# Side-chain swaps in a minibinder against a HicB-like antitoxin

The target was a protein from the Patescibacteria group containing a HicB-like antitoxin domain, and the sequence used may represent just one domain of it.

Target sequence: MKTNTNYTFRIIIEPDEGGAFHGYVPALSGCHTFGPTIEETRKNLKDAISIYVSSLVADGECVPQDKSFESFETVTKKELEAVYA

Starting minibinder, 94 residues: GLFISVYEGKKSALLHVNVPAKDRKPGIFIIFRLNKETGRVEEVIINVPKERNEEIEEKERKAREVAEALLSRPPGEPITLEELIELLRRAFNQ

Predicted complex (target, then binder):
């Protein structure tokens, strides 16, 4: 039976040369991705996080954590337009 | 250019590889997991952009060839982390 442990990480996605985007995970040293859009970079980064964390768990290493009260939220255009309308 | 970022743990190494297209445009992204105890690559993930052109398709074919070769490598032919890095640089050198 697997544990119900969730692992949550802050991610950074920033513009890169050539119109690409660079993504990385501050808490996971060496966990970097690239993609042509923010969406694709985020997907690549999620895959990178998954294998990184799985490898740490399988090797019996501690999974680094962001000591944080930060959260990630999704807002819609409709919500944004309602605020500024 | 070619970007390889390595995390080296106690038993495994993770290689995060960005293979750019020409002029630093977005290319493909690959993750290799090496079991350092056995010298075997045990997992490869290849992420390819949704929008593809001939260059991206060629890089994908190469990446899949390299992945298949590493995943099917004979048990009697282990690879070290340094050898894997060099192999990847030679395979994807631009």
């Amino acid at each position: 039976m697997k544990t119900n442990t969730n692992y949550t990480f802050r991610i950074i996605i920033e513009p890169d040369e050539g119109g690409a985007f660079h993504g990385y995970v501050p808490a996971l040293s060496g966990c970097h991705t690239f993609g042509p859009t923010i969406e694709e970079t985020r997907k690549n980064l999620k895959d990178a996080i998954s294998i990184y964390v799985s490898s740490l768990v399988a090797d019996g290493e501690c999974v680094p954590q962001d000591k944080s009260f930060e959260s990630f939220e999704t807002v819609t255009k409709k919500e944004l337009e309602a605020v500024y309308a | 250019g070619l970007f390889i970022s390595v995390y080296e743990g106690k038993k495994s190494a993770l290689l995060h590889v960005n293979v750019p297209a020409k002029d630093r445009k977005p290319g493909i992204f690959i993750i290799f997991r090496l079991n350092k105890e056995t010298g075997r690559v045990e997992e490869v993930i290849i992420n390819v952009p949704k929008e593809r052109n001939e260059e991206i398709e060629e890089k994908e074919r190469k990446a899949r060839e390299v992945a298949e070769a590493l995943l099917s490598r004979p048990p009697g032919e282990p690879i070290t982390l340094e050898e894997l890095i060099e192999l990847l640089r030679r395979a994807f050198n631009q």

The target's site had a strand region, including His32, Thr33 and Phe34, and a helical face running from Glu40 through Ala48 and Tyr52 to Asp59. Loops supplied Gly30, Cys31, Pro36 and Glu61, and another strand contributed Glu17. The binder met this surface with four strands and their loops.

All structures and outcomes here were predicted by a model, and none was tested by experiment. Each trial made one swap in the binder and compared it with the best design so far, called the reference.

## 1. Ser5→Thr

Ser5, in the binder's first strand, hydrogen-bonded to the backbone of target Gly30 and lay against His32. The predicted interface with threonine was far worse than that of the starting design, which remained the reference.

The variant could not be placed reliably on the target. Threonine retained a hydroxyl, so its extra methyl group may have crowded a tight space.

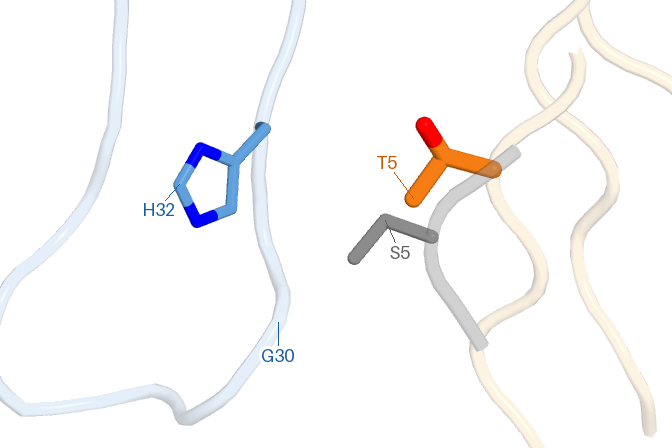
Ser5→Thr, with the old side chain in gray, the new one in orange, and target Gly30 and His32 in blue. Throughout, dashed lines are the polar contacts of just the one model drawn; a bond that most other predictions lack is treated as absent in the text.

## 2. His16→Phe

His16, in the second strand, hydrogen-bonded to the target's Gly30 backbone and touched Cys31 and Tyr52. In the phenylalanine variant, the binder's modelled hold was far stronger, and this became the reference.

Phe16 nestled among target Gly30, Cys31, Ala48 and Tyr52, while binder Pro26 lost contact with target Gly35. Filling this largely nonpolar pocket with a hydrophobic ring probably outweighed the lost hydrogen bond.

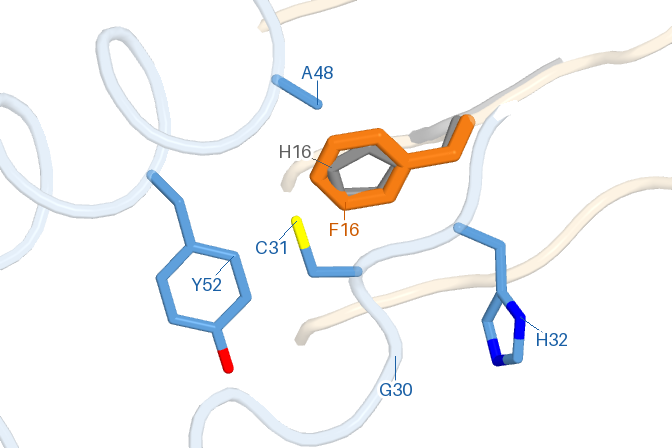
His16→Phe among target Gly30, Cys31, His32, Ala48 and Tyr52.

## 3. Phe29→Arg

Phe29, in the third strand, rested against target His32 and Thr33. The arginine variant was predicted to be about as tight as the reference and was not kept.

Arg29 lay against target Phe34 and hydrogen-bonded to its backbone. Binder Lys10, Arg33 and Pro49 lost their packing against target Glu61, Ile51 and Pro36, respectively, so gains and losses may have cancelled.

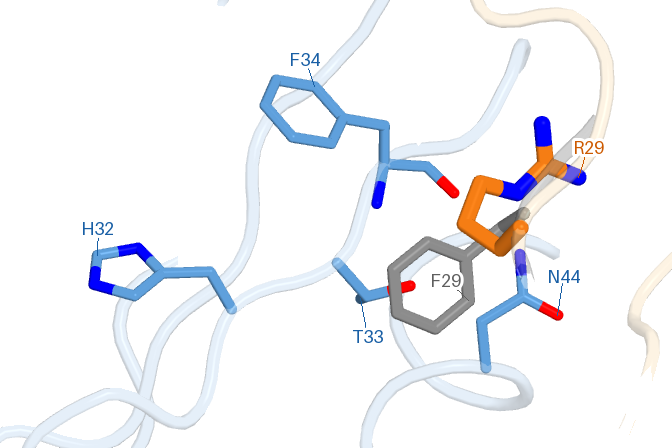
Phe29→Arg beside target His32, Thr33, Phe34 and Asn44.

## 4. Tyr7→Lys

Tyr7, in the first strand, leaned on target Tyr52 and Leu56 and hydrogen-bonded to Glu61. With lysine here, computed binding was essentially unaffected, and the reference stood.

Lys7 gave up target Leu56 but still touched Tyr52 and formed a salt bridge with Glu61. Its long hydrocarbon stem and charged tip apparently stood in for tyrosine's ring and hydroxyl.

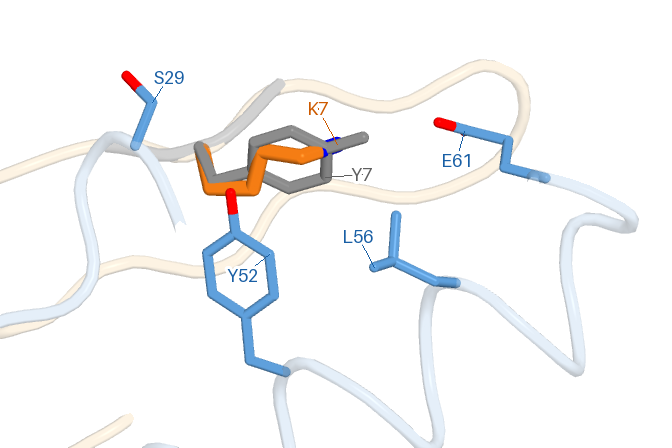
Tyr7→Lys with target Ser29, Tyr52, Leu56 and Glu61.

## 5. Tyr7→Leu

The same tyrosine, spanning target Tyr52, Leu56 and Glu61, next became leucine. As far as predicted binding went, the swap was highly detrimental, and Tyr7 stayed.

Leu7 reached only target Tyr52. Binder Ser5 and Phe29 both lost target His32, although binder Pro26 and Ile31 picked up target Gly35 and Asp47. Set beside lysine, leucine suggested that hydrophobicity could not replace a polar tip able to reach Glu61.

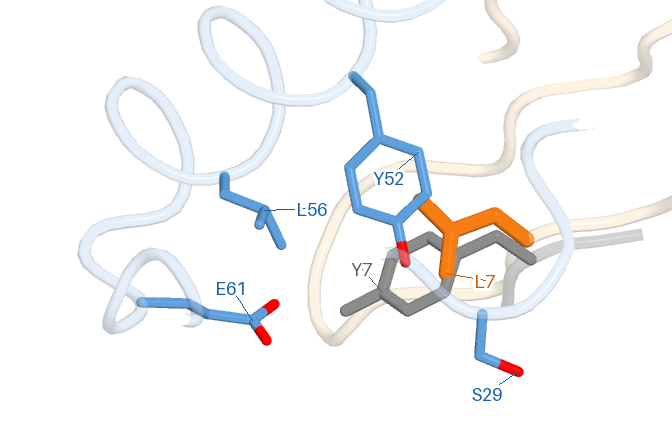
Tyr7→Leu with target Ser29, Tyr52, Leu56 and Glu61.

## 6. Lys50→Ile

Lys50, in a binder loop, touched target Glu40 and hydrogen-bonded to it through its own backbone. The modelled interface with isoleucine was about equal to that of the reference, which was retained.

Ile50 preserved both contacts. A bond made by the backbone can survive a change of side chain, which probably explained the tolerance.

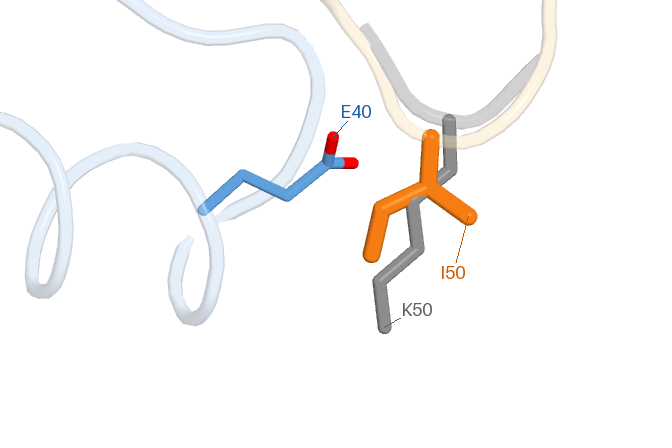
Lys50→Ile next to target Glu40.

## 7. Arg24→Lys

Arg24, also in a binder loop, lay against target Glu17 and formed a salt bridge with it. In the lysine variant, the expected hold on the target was practically unchanged, so arginine stayed.

Lys24 reproduced both the packing and the salt bridge, suggesting that either positive group could serve here.

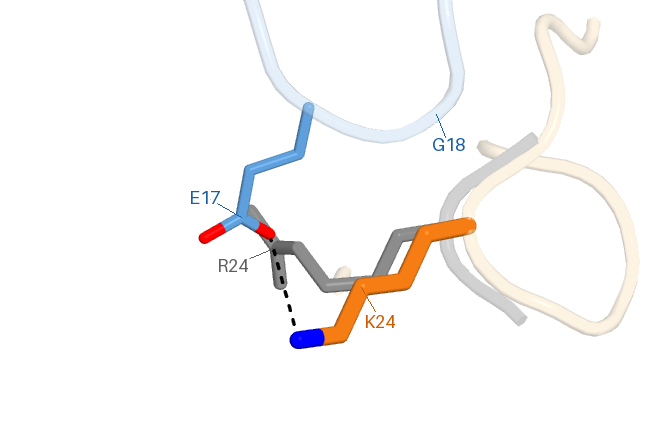
Arg24→Lys near target Glu17 and Gly18.

## 8. Arg24→Ser

This swap replaced the same arginine, the charged partner of target Glu17, with a short, uncharged residue. The prediction could scarcely distinguish the variant from the reference, which stood.

Ser24 made a hydrogen bond to target Glu17. The salt bridge therefore seemed dispensable, as surface ion pairs often are when water competes for both charges.

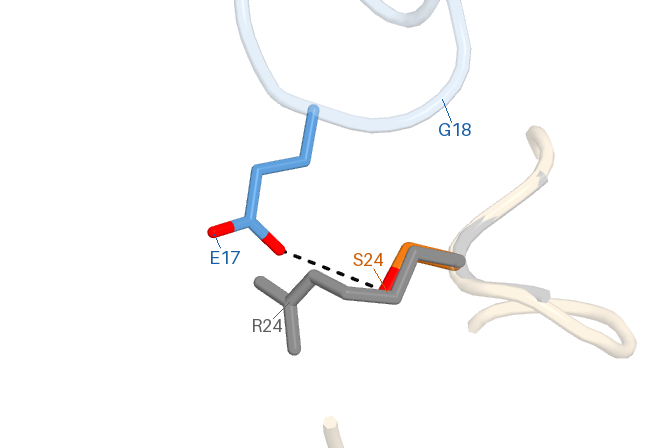
Arg24→Ser near target Glu17 and Gly18.

## 9. Phe16→Ser

Binder Phe16 occupied the pocket formed by target Gly30, Cys31, Ala48 and Tyr52. With serine in its place, predicted binding suffered severely, and phenylalanine was retained.

No dependable bound arrangement emerged, so there were no new contacts to read. A small polar side chain presumably left the pocket unfilled.

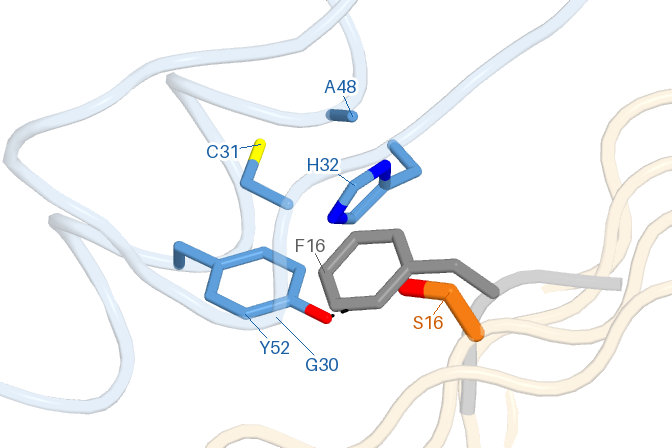
Phe16→Ser among target Gly30, Cys31, His32, Ala48 and Tyr52.

## 10. Pro26→Ser

Pro26, in a binder loop, sat against target Ala20 and Pro36. For computed binding, serine was beneficial, and it joined Phe16 in the new reference.

Ser26 only grazed target Pro36. Elsewhere, binder Ile31 gained target Asp47 and binder Phe29 lost target His32. These contacts did not explain the gain, though removing proline's backbone constraint may have let the loop settle more comfortably.

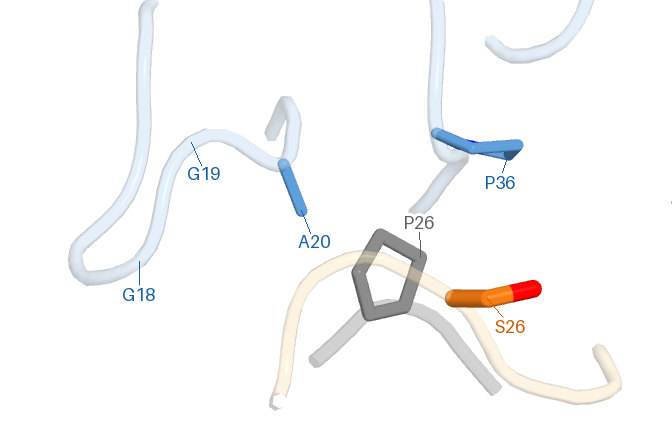
Pro26→Ser beside target Gly18, Gly19, Ala20 and Pro36.

## 11. Phe16→Tyr

This swap added a hydroxyl to the ring lying among target Gly30, Cys31, Ala48 and Tyr52. The predicted interface was worse than that of the reference, and the swap was dropped.

Tyr16 kept those neighbours and hydrogen-bonded to the target's Ala48 backbone, while binder Leu14 and Phe29 gained target Ile51 and His32. The added contacts did not account for the decline. Burying the hydroxyl may have cost more, in lost hydration or crowding, than its bond repaid.

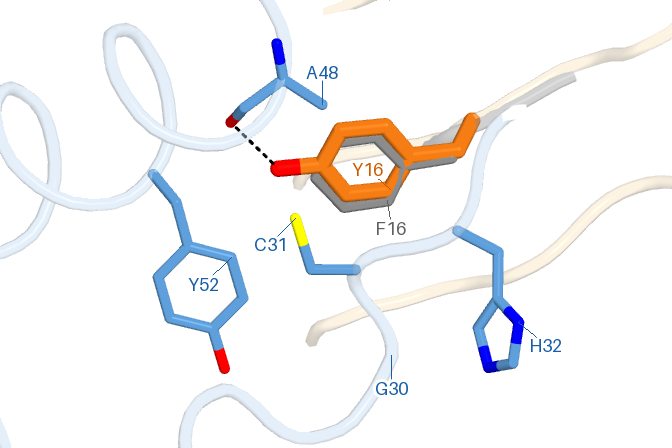
Phe16→Tyr among target Gly30, Cys31, His32, Ala48 and Tyr52.

## 12. Tyr7→Asn

Binder Tyr7 still touched target Tyr52 and Leu56 and bonded to Glu61. In the asparagine variant, the modelled hold was weaker, leaving the reference in place.

Asn7 touched and hydrogen-bonded to target Tyr52 but reached neither Leu56 nor Glu61. Binder Leu14 and Phe29 again gained target Ile51 and His32. Polarity without length seemed insufficient, since only tyrosine and lysine had extended to Glu61.

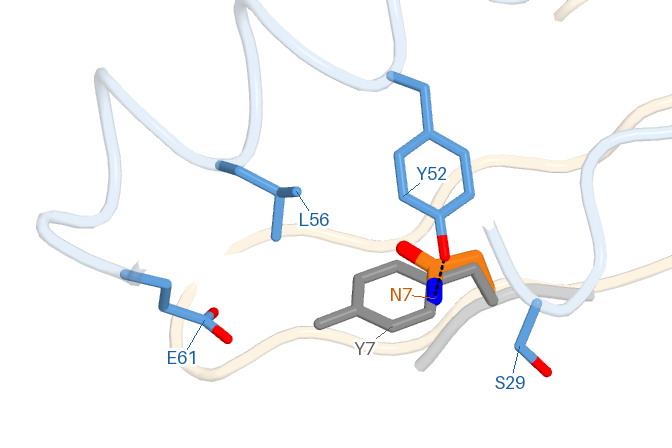
Tyr7→Asn with target Ser29, Tyr52, Leu56 and Glu61.

## 13. Phe29→His

In the current reference, binder Phe29 contacted target Thr33, Asn44 and Ala48. The histidine variant was predicted to bind about as tightly and was not carried forward.

His29 merely brushed target Thr33, Phe34 and Asn44. Binder Ile31 lost target Asp47, and binder Asn47 lost its hydrogen bond to target Asn44. Close packing at position 29 thus appeared not to be essential.

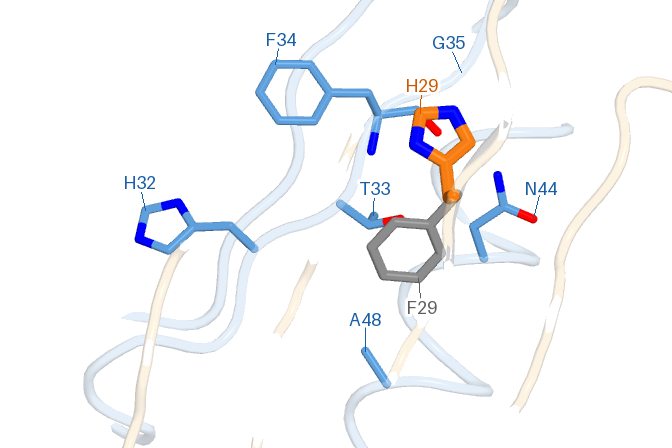
Phe29→His beside target Thr33, Phe34, Asn44 and Ala48.

## 14. Ser5→Asp

Binder Ser5 still bonded to the target's Gly30 backbone and touched His32. With aspartate, computed binding was largely unaffected, and serine stayed.

Asp5 rested against target Gly30 and His32 without the hydrogen bond, which was apparently not required. Threonine's earlier difficulty may therefore have come from its branch next to the backbone, which serine and aspartate lack, although the two swaps were made on different references.

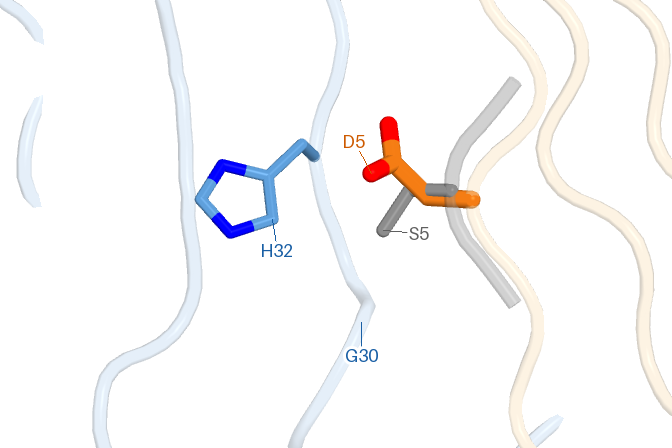
Ser5→Asp next to target Gly30 and His32.

## 15. Lys50→Arg

Binder Lys50 now met target Glu40 only through its backbone hydrogen bond. As far as predicted binding went, arginine was neutral, and it was not adopted.

Arg50 kept that bond and added a salt bridge to the same glutamate. As at position 24, an ion pair made from a loop seemed to be worth little.

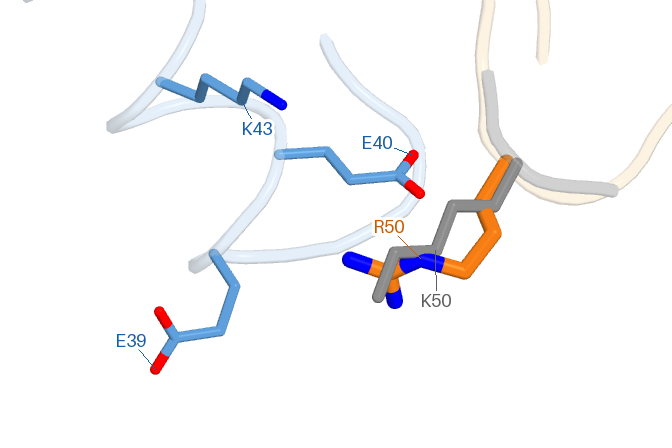
Lys50→Arg near target Glu39, Glu40 and Lys43.

## 16. Pro20→Phe

Pro20, in the binder's second strand, had no consistent contact with the target. The predicted interface with phenylalanine was better than that of the reference, and the swap was carried forward.

Phe20 lay against target Phe34. Binder Lys25 gained target Gly19 and Pro36, while binder Pro49 lost Pro36. The meeting of aromatic rings probably extended the nonpolar interface, though removing a proline from a strand may also have helped.

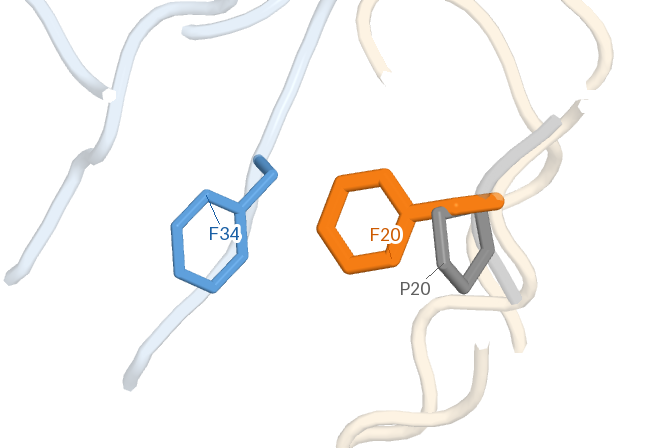
Pro20→Phe beside target Phe34.

## 17. Phe29→Leu

Binder Phe29 continued to rest on target Thr33, Asn44 and Ala48. In the leucine variant, the expected hold on the target was weaker, so phenylalanine remained.

Leu29 kept target Thr33 and Asn44 but lost Ala48. Binder Ser5 gained packing against target Gly30, and binder Ile45 replaced Glu43 against target Ile51. Losing Ala48 was not a sufficient explanation, because arginine and histidine had also missed it. Perhaps their flat groups, like phenylalanine's, suited this surface better than leucine's fork.

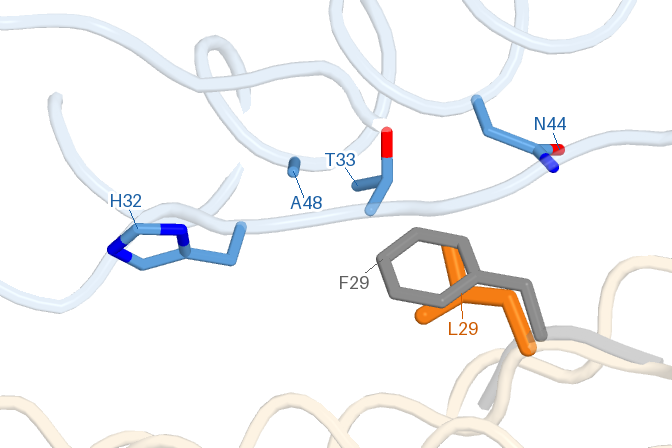
Phe29→Leu beside target His32, Thr33, Asn44 and Ala48.

## What the target wanted from a binder

The best design combined His16→Phe/Pro20→Phe/Pro26→Ser. It had a confidently modelled interface and was predicted to bind far better than the start.

Final sequence: GLFISVYEGKKSALLFVNVFAKDRKSGIFIIFRLNKETGRVEEVIINVPKERNEEIEEKERKAREVAEALLSRPPGEPITLEELIELLRRAFNQ

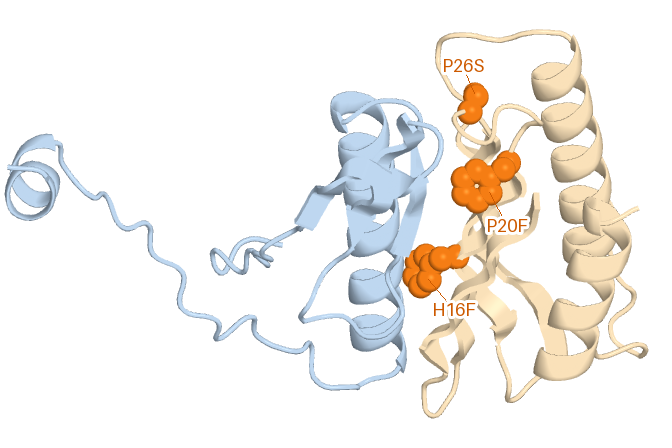
The final complex, with the target in pale blue, the binder in pale orange, and the side chains that differ from the start as orange spheres.

The predictions most clearly favored a nonpolar aromatic ring at binder position 16, among target Gly30, Cys31, Ala48 and Tyr52. Tyrosine did worse than phenylalanine there, and histidine and serine far worse. At binder position 7 they favored a long side chain that could lie along target Tyr52 and offer a polar tip to Glu61, as tyrosine and lysine did and leucine and asparagine did not.

They also preferred phenylalanine at binder position 20, against target Phe34, and serine at position 26, each over proline. Binder positions 24 and 50 tolerated every swap tried, with or without a salt bridge. Position 5 accepted serine or aspartate, and position 29 accepted phenylalanine, histidine or arginine. At those two sites the predictions favored avoiding threonine and leucine, respectively, perhaps because shape mattered more there than any single contact.